Client: The target is a sigma-70 family RNA polymerase sigma factor from Myxococcota, with this sequence: MSEARDEELFAAWHRGDAEAGRALFRRHYDGIARFFRNKVGDDWPELCQRTFLACVEAAPTFRGEGSFRSFLFGIAYRQLRRHFEARARDRIDFGSRSVHDLDPNASVLLAAHEQQQLLLAALRRIPFELQVVLELFYWEDMRAQDCAEILEIPIGTAKSRLRRAREQLEQALSELDGSSDVLHDTRTRLDDWALQLRAQLGR

The starting minibinder is: MSEVEQKMKEADELLREAAVGEMNEDELKKLYTEYLVVIKEARELGEEEVIEAAKRVVQMFLWNEEKFSPSVVELLQKLQEELQ

Structure prediction before any mutation:
């Protein structure tokens, strides 16, 4: 039962406490894996390893400004963009292209229920930048300020992206399911779905 | 960034490639030898932070060892001993 802060574990690891490093790794691995699994196919374990390796290598530059979790997810976001850019022939407009557009054959995470599978499919069909901000905010329970730090955008832009992302997700769900009431609800229903998905997708 | 620090980062990237199964036994042996050369160079130059960073990289891979082949795990364990 460890209640130590991430920053304390990180500092202890760098002073030679391997158990602190192990605790930090175990605490964050599932979140990073979840971040990749709905967006890339079988490459997600490699991207996880790249993210943690880059985190270790960037350690001297982390000054404790912002949270360690935002620092780690910032690395993961850059690795994810690099992954798609390396596969594309042309420059990618992440503001208009979805993961489905970029990799239509990537496997979707398995979920126990049809509504969760529909949500995962819909997330992949909205613009990449909107999918990412929704998943950070709802799946990883990040504040809009943390999303702004991770994505390197102004806080107002992060908030407007969240609004647009909810609207486009509802539209994508309606188009995939044909039912008008799956997620007709308020953003409070998105919170409930996110909690259920976190329980199913690798927590 | 010093030259030895850059060499260590390149060796760490090769560890990642080995971990995902992109290397045969001969390539793993070559990687081990090259990594040892960089460790010895860092020690001769007094680059303590390079050694400490390498320790953390090898630790990180070993915490996920169940995903790797026995040959890769053996490589990582030997490097961990050398970094002591």
């Amino acid at each position: 039962m460890s209640e130590a802060r991430d920053e304390e574990l990180f500092a202890a690891w760098h002073r030679g406490d391997a158990e602190a490093g192990r605790a930090l790794f175990r605490r964050h691995y599932d979140g990073i894996a979840r971040f990749f699994r709905n967006k890339v196919g079988d490459d997600w374990p490699e991207l996880c390893q790249r993210t943690f390796l880059a985190c270790v290598e960037a350690a001297p530059t982390f000054r404790g400004e912002g949270s360690f979790r935002s620092f780690l997810f910032g690395i993961a976001y850059r690795q994810l963009r690099r992954h798609f850019e390396a596969r594309a022939r042309d420059r990618i407009d992440f503001g208009s292209r979805s993961v489905h557009d970029l990799d239509p054959n990537a496997s979707v995470l398995l979920a126990a229920h049809e509504q969760q599978q529909l949500l995962l499919a819909a997330l992949r069909r909205i613009p990449f930048e909107l999918q990412v901000v929704l998943e950070l905010f709802y799946w990883e329970d990040m504040r809009a300020q943390d999303c702004a730090e991770i994505l390197e955008i102004p806080i107002g832009t992060a908030k407007s992206r969240l609004r647009r992302a909810r609207e486009q997700l509802e539209q994508a769900l309606s188009e995939l399911d044909g039912s008008s009431d799956v997620l007709h609800d308020t953003r409070t229903r998105l919170d409930d779905w996110a909690l259920q998905l976190r329980a199913q997708l690798g927590r | 960034m010093s030259e030895v620090e850059q060499k260590m980062k390149e060796a760490d990237e090769l560890l990642r490639e080995a971990a995902v199964g992109e290397m045969n036994e001969d390539e793993l042996k070559k990687l081990y030898t090259e990594y040892l050369v960089v460790i010895k160079e860092a020690r001769e130059l007094g680059e303590e932070e390079v050694i400490e960073a390498a320790k953390r990289v090898v630790q990180m891979f070993l915490w996920n060892e169940e995903k790797f082949s026995p040959s890769v795990v053996e490589l990582l364990q030997k490097l961990q001993e050398e970094l002591q």

Consultant: All structures and outcomes here are model predictions, not experimental measurements.

Client: The first step puts glutamate in place of the binder's Arg56. What happens?

Consultant: Predicted affinity decreases, so the starting design remains the reference. Neither version has a reliable placement on the target, so contacts cannot explain this helix 3 result.

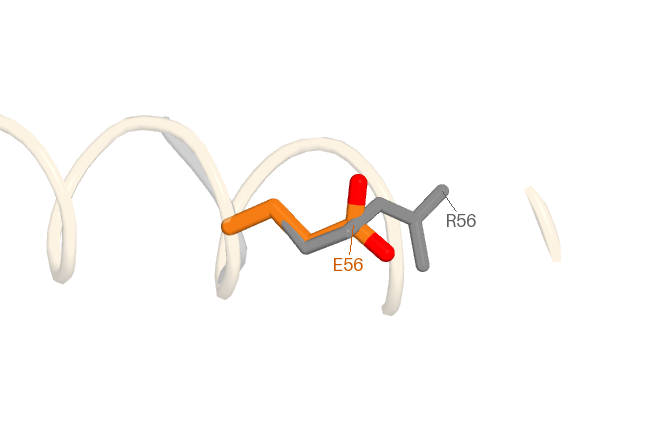
Glutamate (orange) in place of Arg56 (gray), with the old binder overlaid on the new pose and no target residue (otherwise blue) near enough to draw. Dashes in these pictures mark polar contacts in a single prediction; the text follows the consensus of the predictions, so the two can differ.

Client: And glutamate in place of neighboring Val57?

Consultant: It comes out behind in the prediction. The binding pose is still uncertain, leaving the cause open.

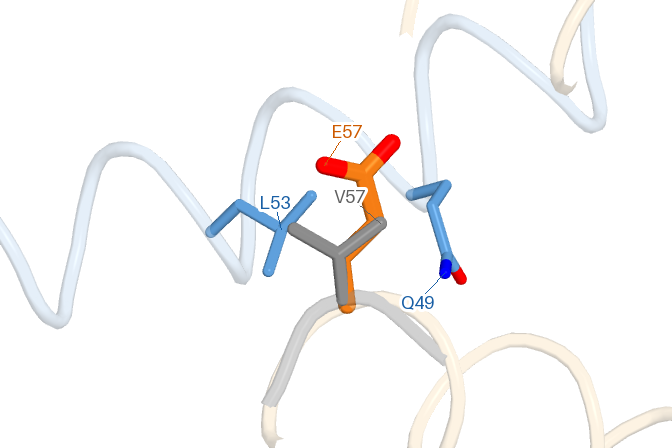
Glutamate in place of Val57, with target Gln49 and Leu53 and the old binder overlaid on the new pose.

Client: What about isoleucine in place of Arg56?

Consultant: Predicted binding is weaker. Neither an acidic nor a hydrophobic replacement improves on this arginine, and there is no dependable pose to show why.

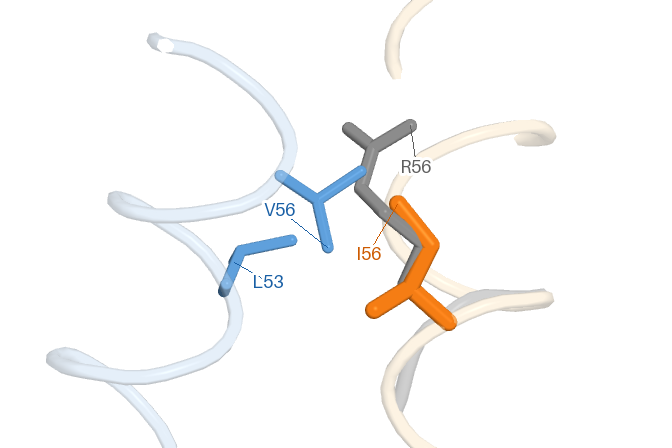
Isoleucine in place of Arg56, with target Leu53 and Val56 and the old binder overlaid on the new pose.

Client: In helix 1, how does threonine in place of Ala19 fare?

Consultant: It is a predicted gain and becomes the reference. The binder now has a defined pose, with Thr19 just grazing target Gln49. Threonine adds a hydroxyl and a methyl group, but so light a contact hardly explains the gain.

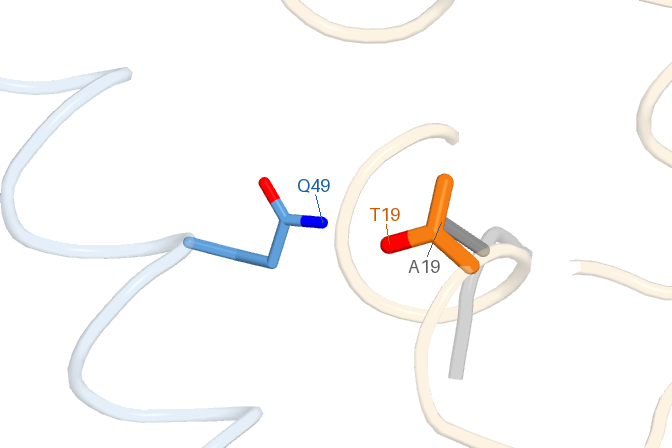
Threonine in place of Ala19, with target Gln49.

Client: Next come valine in place of Arg16 and methionine in place of Asn64, together.

Consultant: Predicted affinity increases, and both carry forward. In helix 1, Arg16 forms a salt bridge with target Glu46 and lies against Gln49, Leu53 and the similarly charged Arg50. Valine gives up the bridge and the likely repulsion while still touching Gln49 and Arg50. In helix 3, Asn64 meets only target Phe25, whereas methionine also reaches Tyr29 and Gln49, and its flexible nonpolar chain plausibly suits the aromatic rings. Neither mutation can be credited alone.

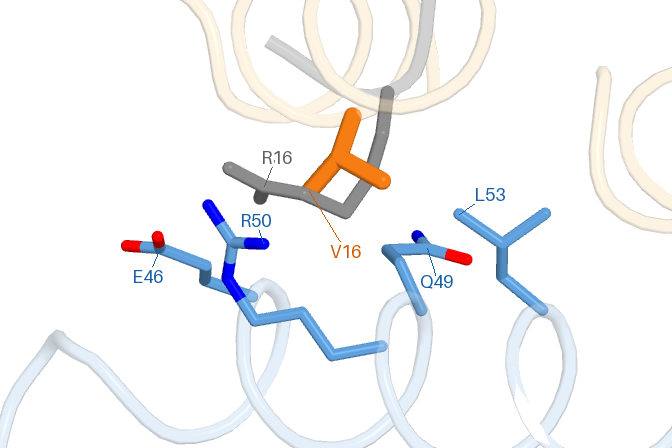
Valine in place of Arg16, with target Glu46, Gln49, Arg50 and Leu53.

Client: What about arginine in place of Met64, with alanine in place of Lys67?

Consultant: Predicted affinity is about the same, so the reference stands. Arginine keeps contact with target Phe25 and Tyr29 and hydrogen-bonds to the latter, while alanine loses the lysine's contact with Tyr29. These effects may offset each other.

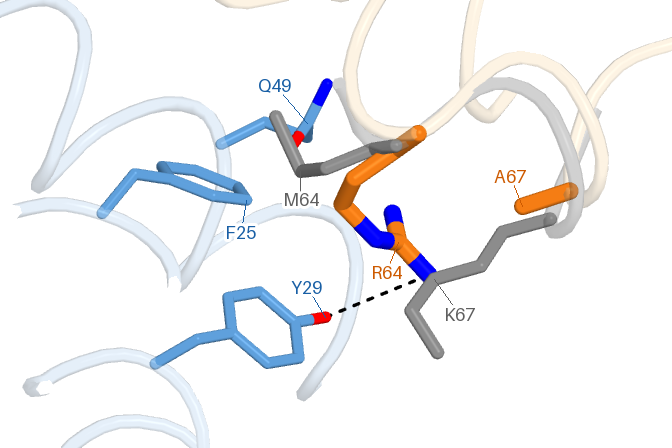
Arginine in place of Met64 and alanine in place of Lys67, with target Phe25, Tyr29 and Gln49.

Client: The next step is lysine in place of Glu22, in a binder loop.

Consultant: Predicted binding is stronger, making this the reference. Glu22 sits near target Glu46, acid beside acid, whereas lysine forms a salt bridge with it. Turning repulsion into attraction probably accounts for the gain.

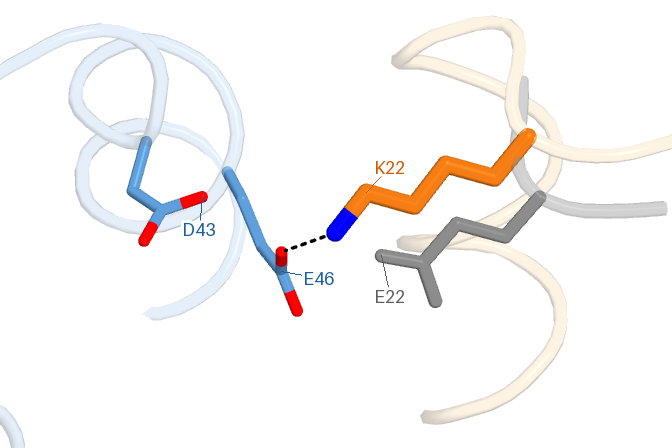
Lysine in place of Glu22, with target Asp43 and Glu46.

Client: What does aspartate in place of Trp63 do in helix 3?

Consultant: It brings a large predicted loss. Tryptophan covers target Trp13, Ala18, Gly21, Arg22 and Phe25, with a backbone hydrogen bond to Arg26. Aspartate retains only Arg22, and a new salt bridge there apparently cannot replace the broad nonpolar contact.

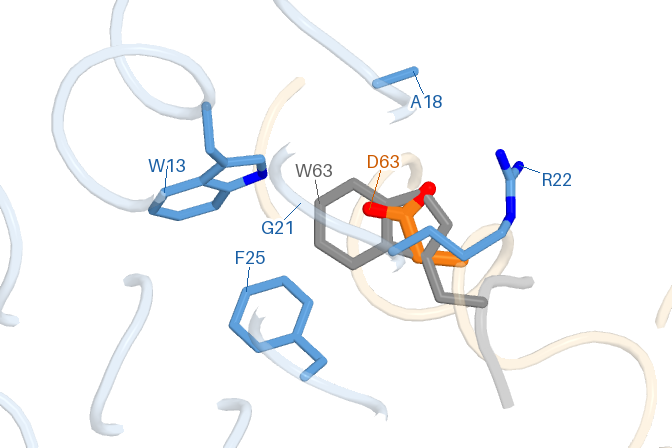
Aspartate in place of Trp63, with target Trp13, Ala18, Gly21, Arg22 and Phe25.

Client: And tyrosine in place of Glu17, plus isoleucine in place of Gln59?

Consultant: The prediction is essentially level, and neither is kept. Glu17 only brushes target Arg50, while tyrosine hydrogen-bonds to it and leans on Glu46. Binder position 59 skims target Ala18 either way. Added contacts do not guarantee a gain.

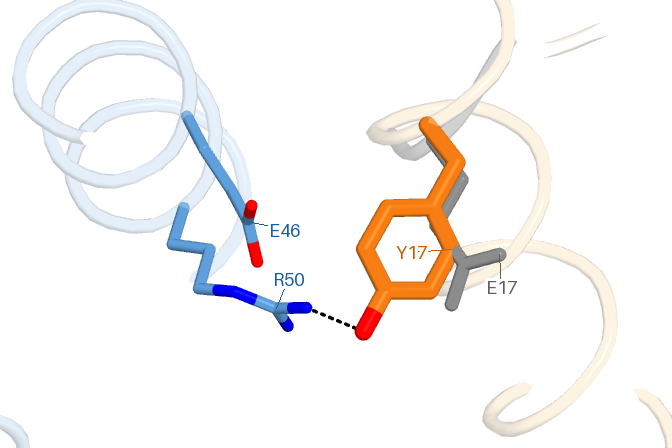
Tyrosine in place of Glu17, with target Glu46 and Arg50.

Client: How about aspartate in place of Val16?

Consultant: Predicted affinity is far lower. Valine rests against target Gln49 and Arg50, but with aspartate the binder has no reliable pose. Burying a short, charged side chain near target Glu46 may be too costly.

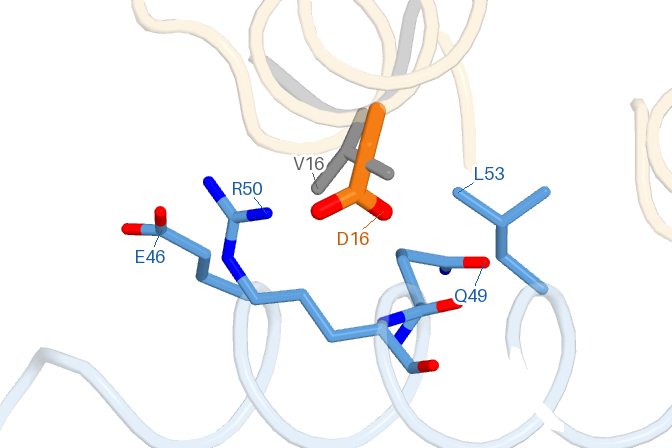
Aspartate in place of Val16, overlaid on the earlier pose, with target Glu46, Gln49, Arg50 and Leu53.

Client: Now consider phenylalanine in place of Val16, with glutamine in place of Met64.

Consultant: The pair comes out behind in the prediction. Phenylalanine adds target Glu46 and Leu53, glutamine trades target Tyr29 and Phe52 for Phe25, and binder Asp12, Val20 and Trp63 lose some contact. Crowding by the ring or poorer packing by glutamine could be responsible; this step cannot separate them.

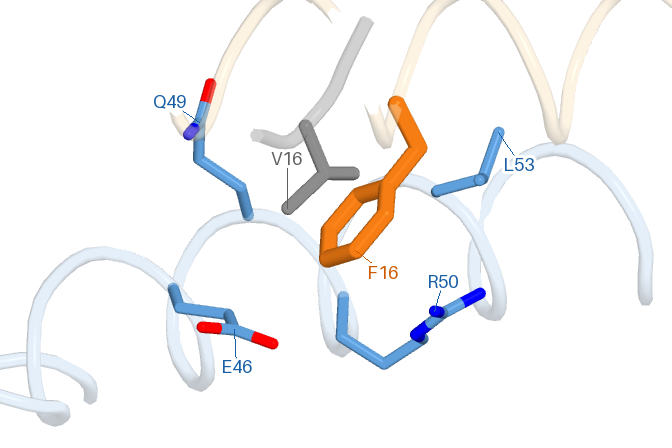
Phenylalanine in place of Val16, with target Glu46, Gln49, Arg50 and Leu53.

Client: And leucine in place of Val16, alone?

Consultant: Predicted binding is about unchanged, so valine stays. Leucine additionally reaches target Glu46 and Leu53, while contacts elsewhere come and go. Either aliphatic side chain seems acceptable.

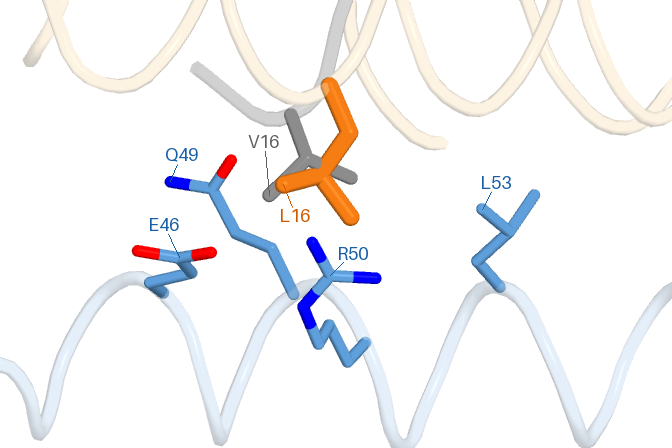
Leucine in place of Val16, with target Glu46, Gln49, Arg50 and Leu53.

Client: What follows from asparagine in place of Trp63?

Consultant: Predicted affinity decreases sharply. Of tryptophan's partners on the target, only Gly21 and Arg22 remain. Since asparagine is neutral, aspartate's charge is probably not the whole problem: both leave nonpolar surface uncovered.

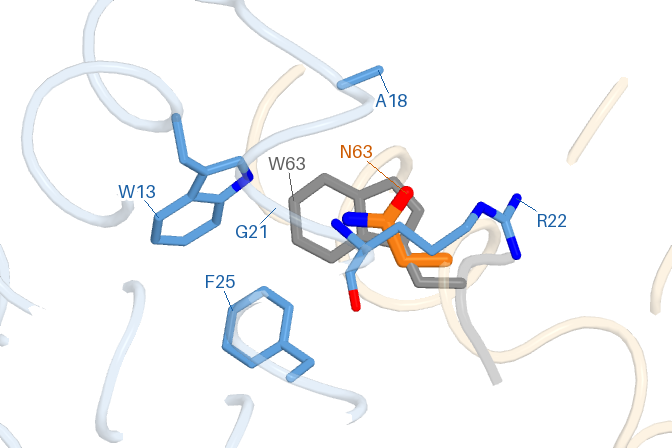
Asparagine in place of Trp63, with target Trp13, Ala18, Gly21, Arg22 and Phe25.

Client: Next is valine in place of the binder's Glu13.

Consultant: It roughly ties in the prediction and is not kept. Both side chains scarcely reach target Arg50 and Leu53, suggesting that this helix 1 position is peripheral.

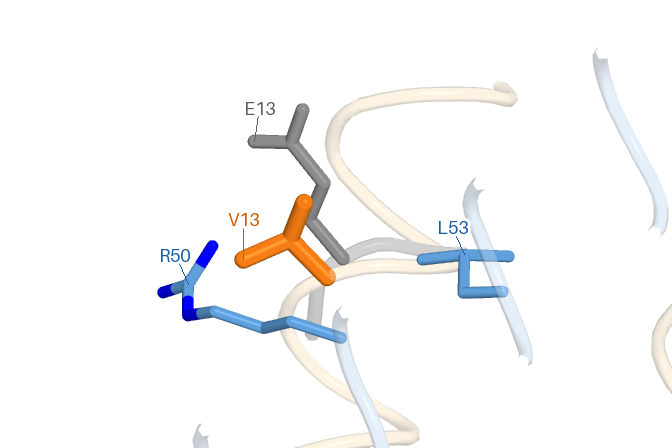
Valine in place of Glu13, with target Arg50 and Leu53.

Client: What about arginine in place of Met60, in helix 3?

Consultant: Predicted binding is much weaker. Methionine nestles among target Phe25, Phe52, Leu53 and Val56. Arginine loses Leu53 and gains a hydrogen bond to target Gln49, which probably cannot repay the cost of putting a charge in this hydrophobic patch.

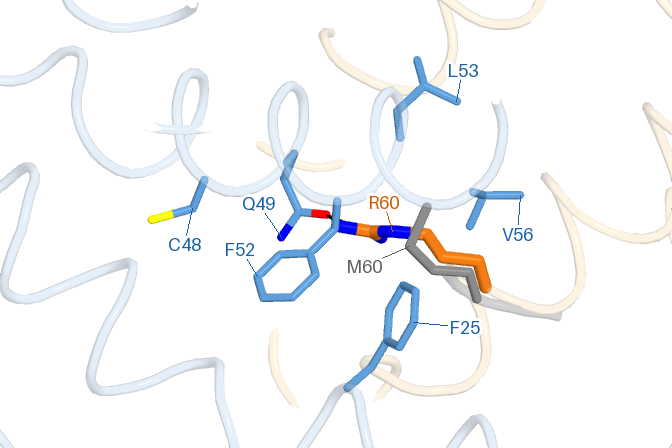
Arginine in place of Met60, with target Phe25, Gln49, Phe52, Leu53 and Val56.

Client: And isoleucine in place of Trp63?

Consultant: Predicted affinity holds about steady, and the reference stays. Isoleucine loses target Trp13 and Ala18 but keeps Gly21, Arg22, Phe25 and the backbone bond to Arg26. A nonpolar side chain reaching Phe25 appears adequate, even without a ring.

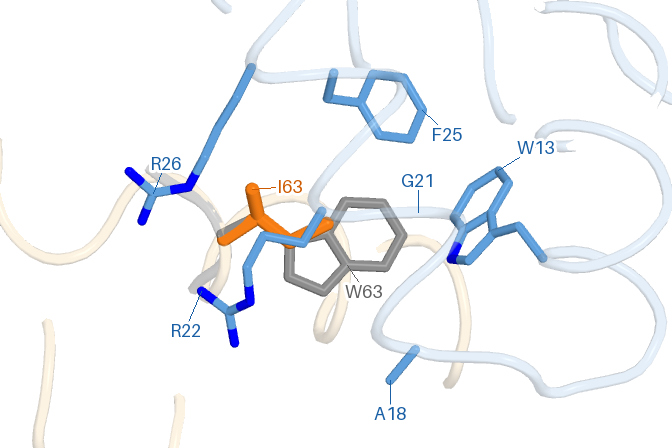
Isoleucine in place of Trp63, with target Trp13, Ala18, Gly21, Arg22, Phe25 and Arg26.

Client: How does phenylalanine in place of Trp63 compare?

Consultant: It comes out ahead in the prediction and becomes the reference. Phenylalanine preserves all of tryptophan's contacts. Binder Thr19 gains a hydrogen bond to target Gln49, but that also appears in steps with no gain. The smaller ring may fit more comfortably, though the contacts do not settle it.

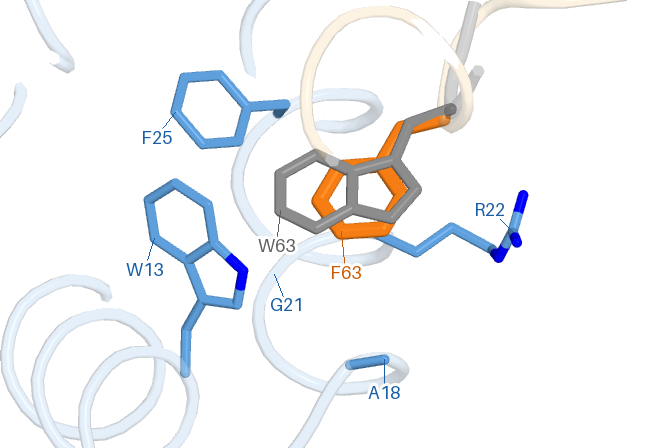
Phenylalanine in place of Trp63, with target Trp13, Ala18, Gly21, Arg22 and Phe25.

Client: And asparagine in place of Asp12, in helix 1?

Consultant: There is no clear predicted change, so aspartate stays. Both touch target Leu53. Asparagine removes a negative charge near target Glu57, but that repulsion seems to matter little.

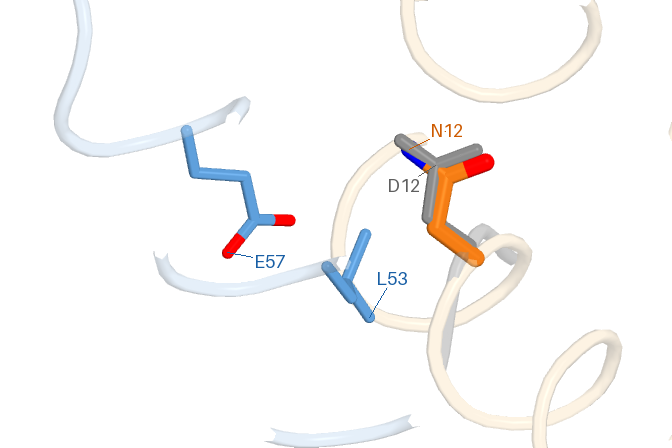
Asparagine in place of Asp12, with target Leu53 and Glu57.

Client: Which design is best overall?

Consultant: The one combining Val16, Thr19, Lys22, Phe63 and Met64, which has a confidently modelled interface and far higher predicted affinity than the start: MSEVEQKMKEADELLVEATVGKMNEDELKKLYTEYLVVIKEARELGEEEVIEAAKRVVQMFLFMEEKFSPSVVELLQKLQEELQ

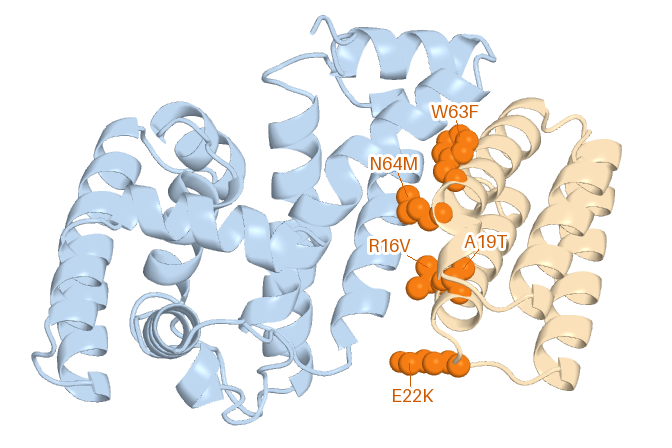
The final complex, with the target pale blue, the binder pale orange and side chains differing from the start as orange spheres.

Client: What does this target want from a binder?

Consultant: The predictions favor a nonpolar face on helix 3. Binder Met60 covers the patch around target Phe25, Phe52, Leu53 and Val56. Position 63 needs a sizeable hydrophobic side chain, with phenylalanine ahead of tryptophan and isoleucine. Met64 extends this face to target Tyr29 and Phe52, although its own contribution is never isolated.

On helix 1, they favor valine or leucine at 16 and threonine at 19, beside target Gln49, followed by lysine at loop position 22 to pair with target Glu46. They argue most strongly against aspartate at binder position 16, arginine at 60 and small polar residues at 63. Glutamate at 56 or 57 and isoleucine at 56 also bring predicted losses, though that evidence comes only from the starting design, whose pose is uncertain.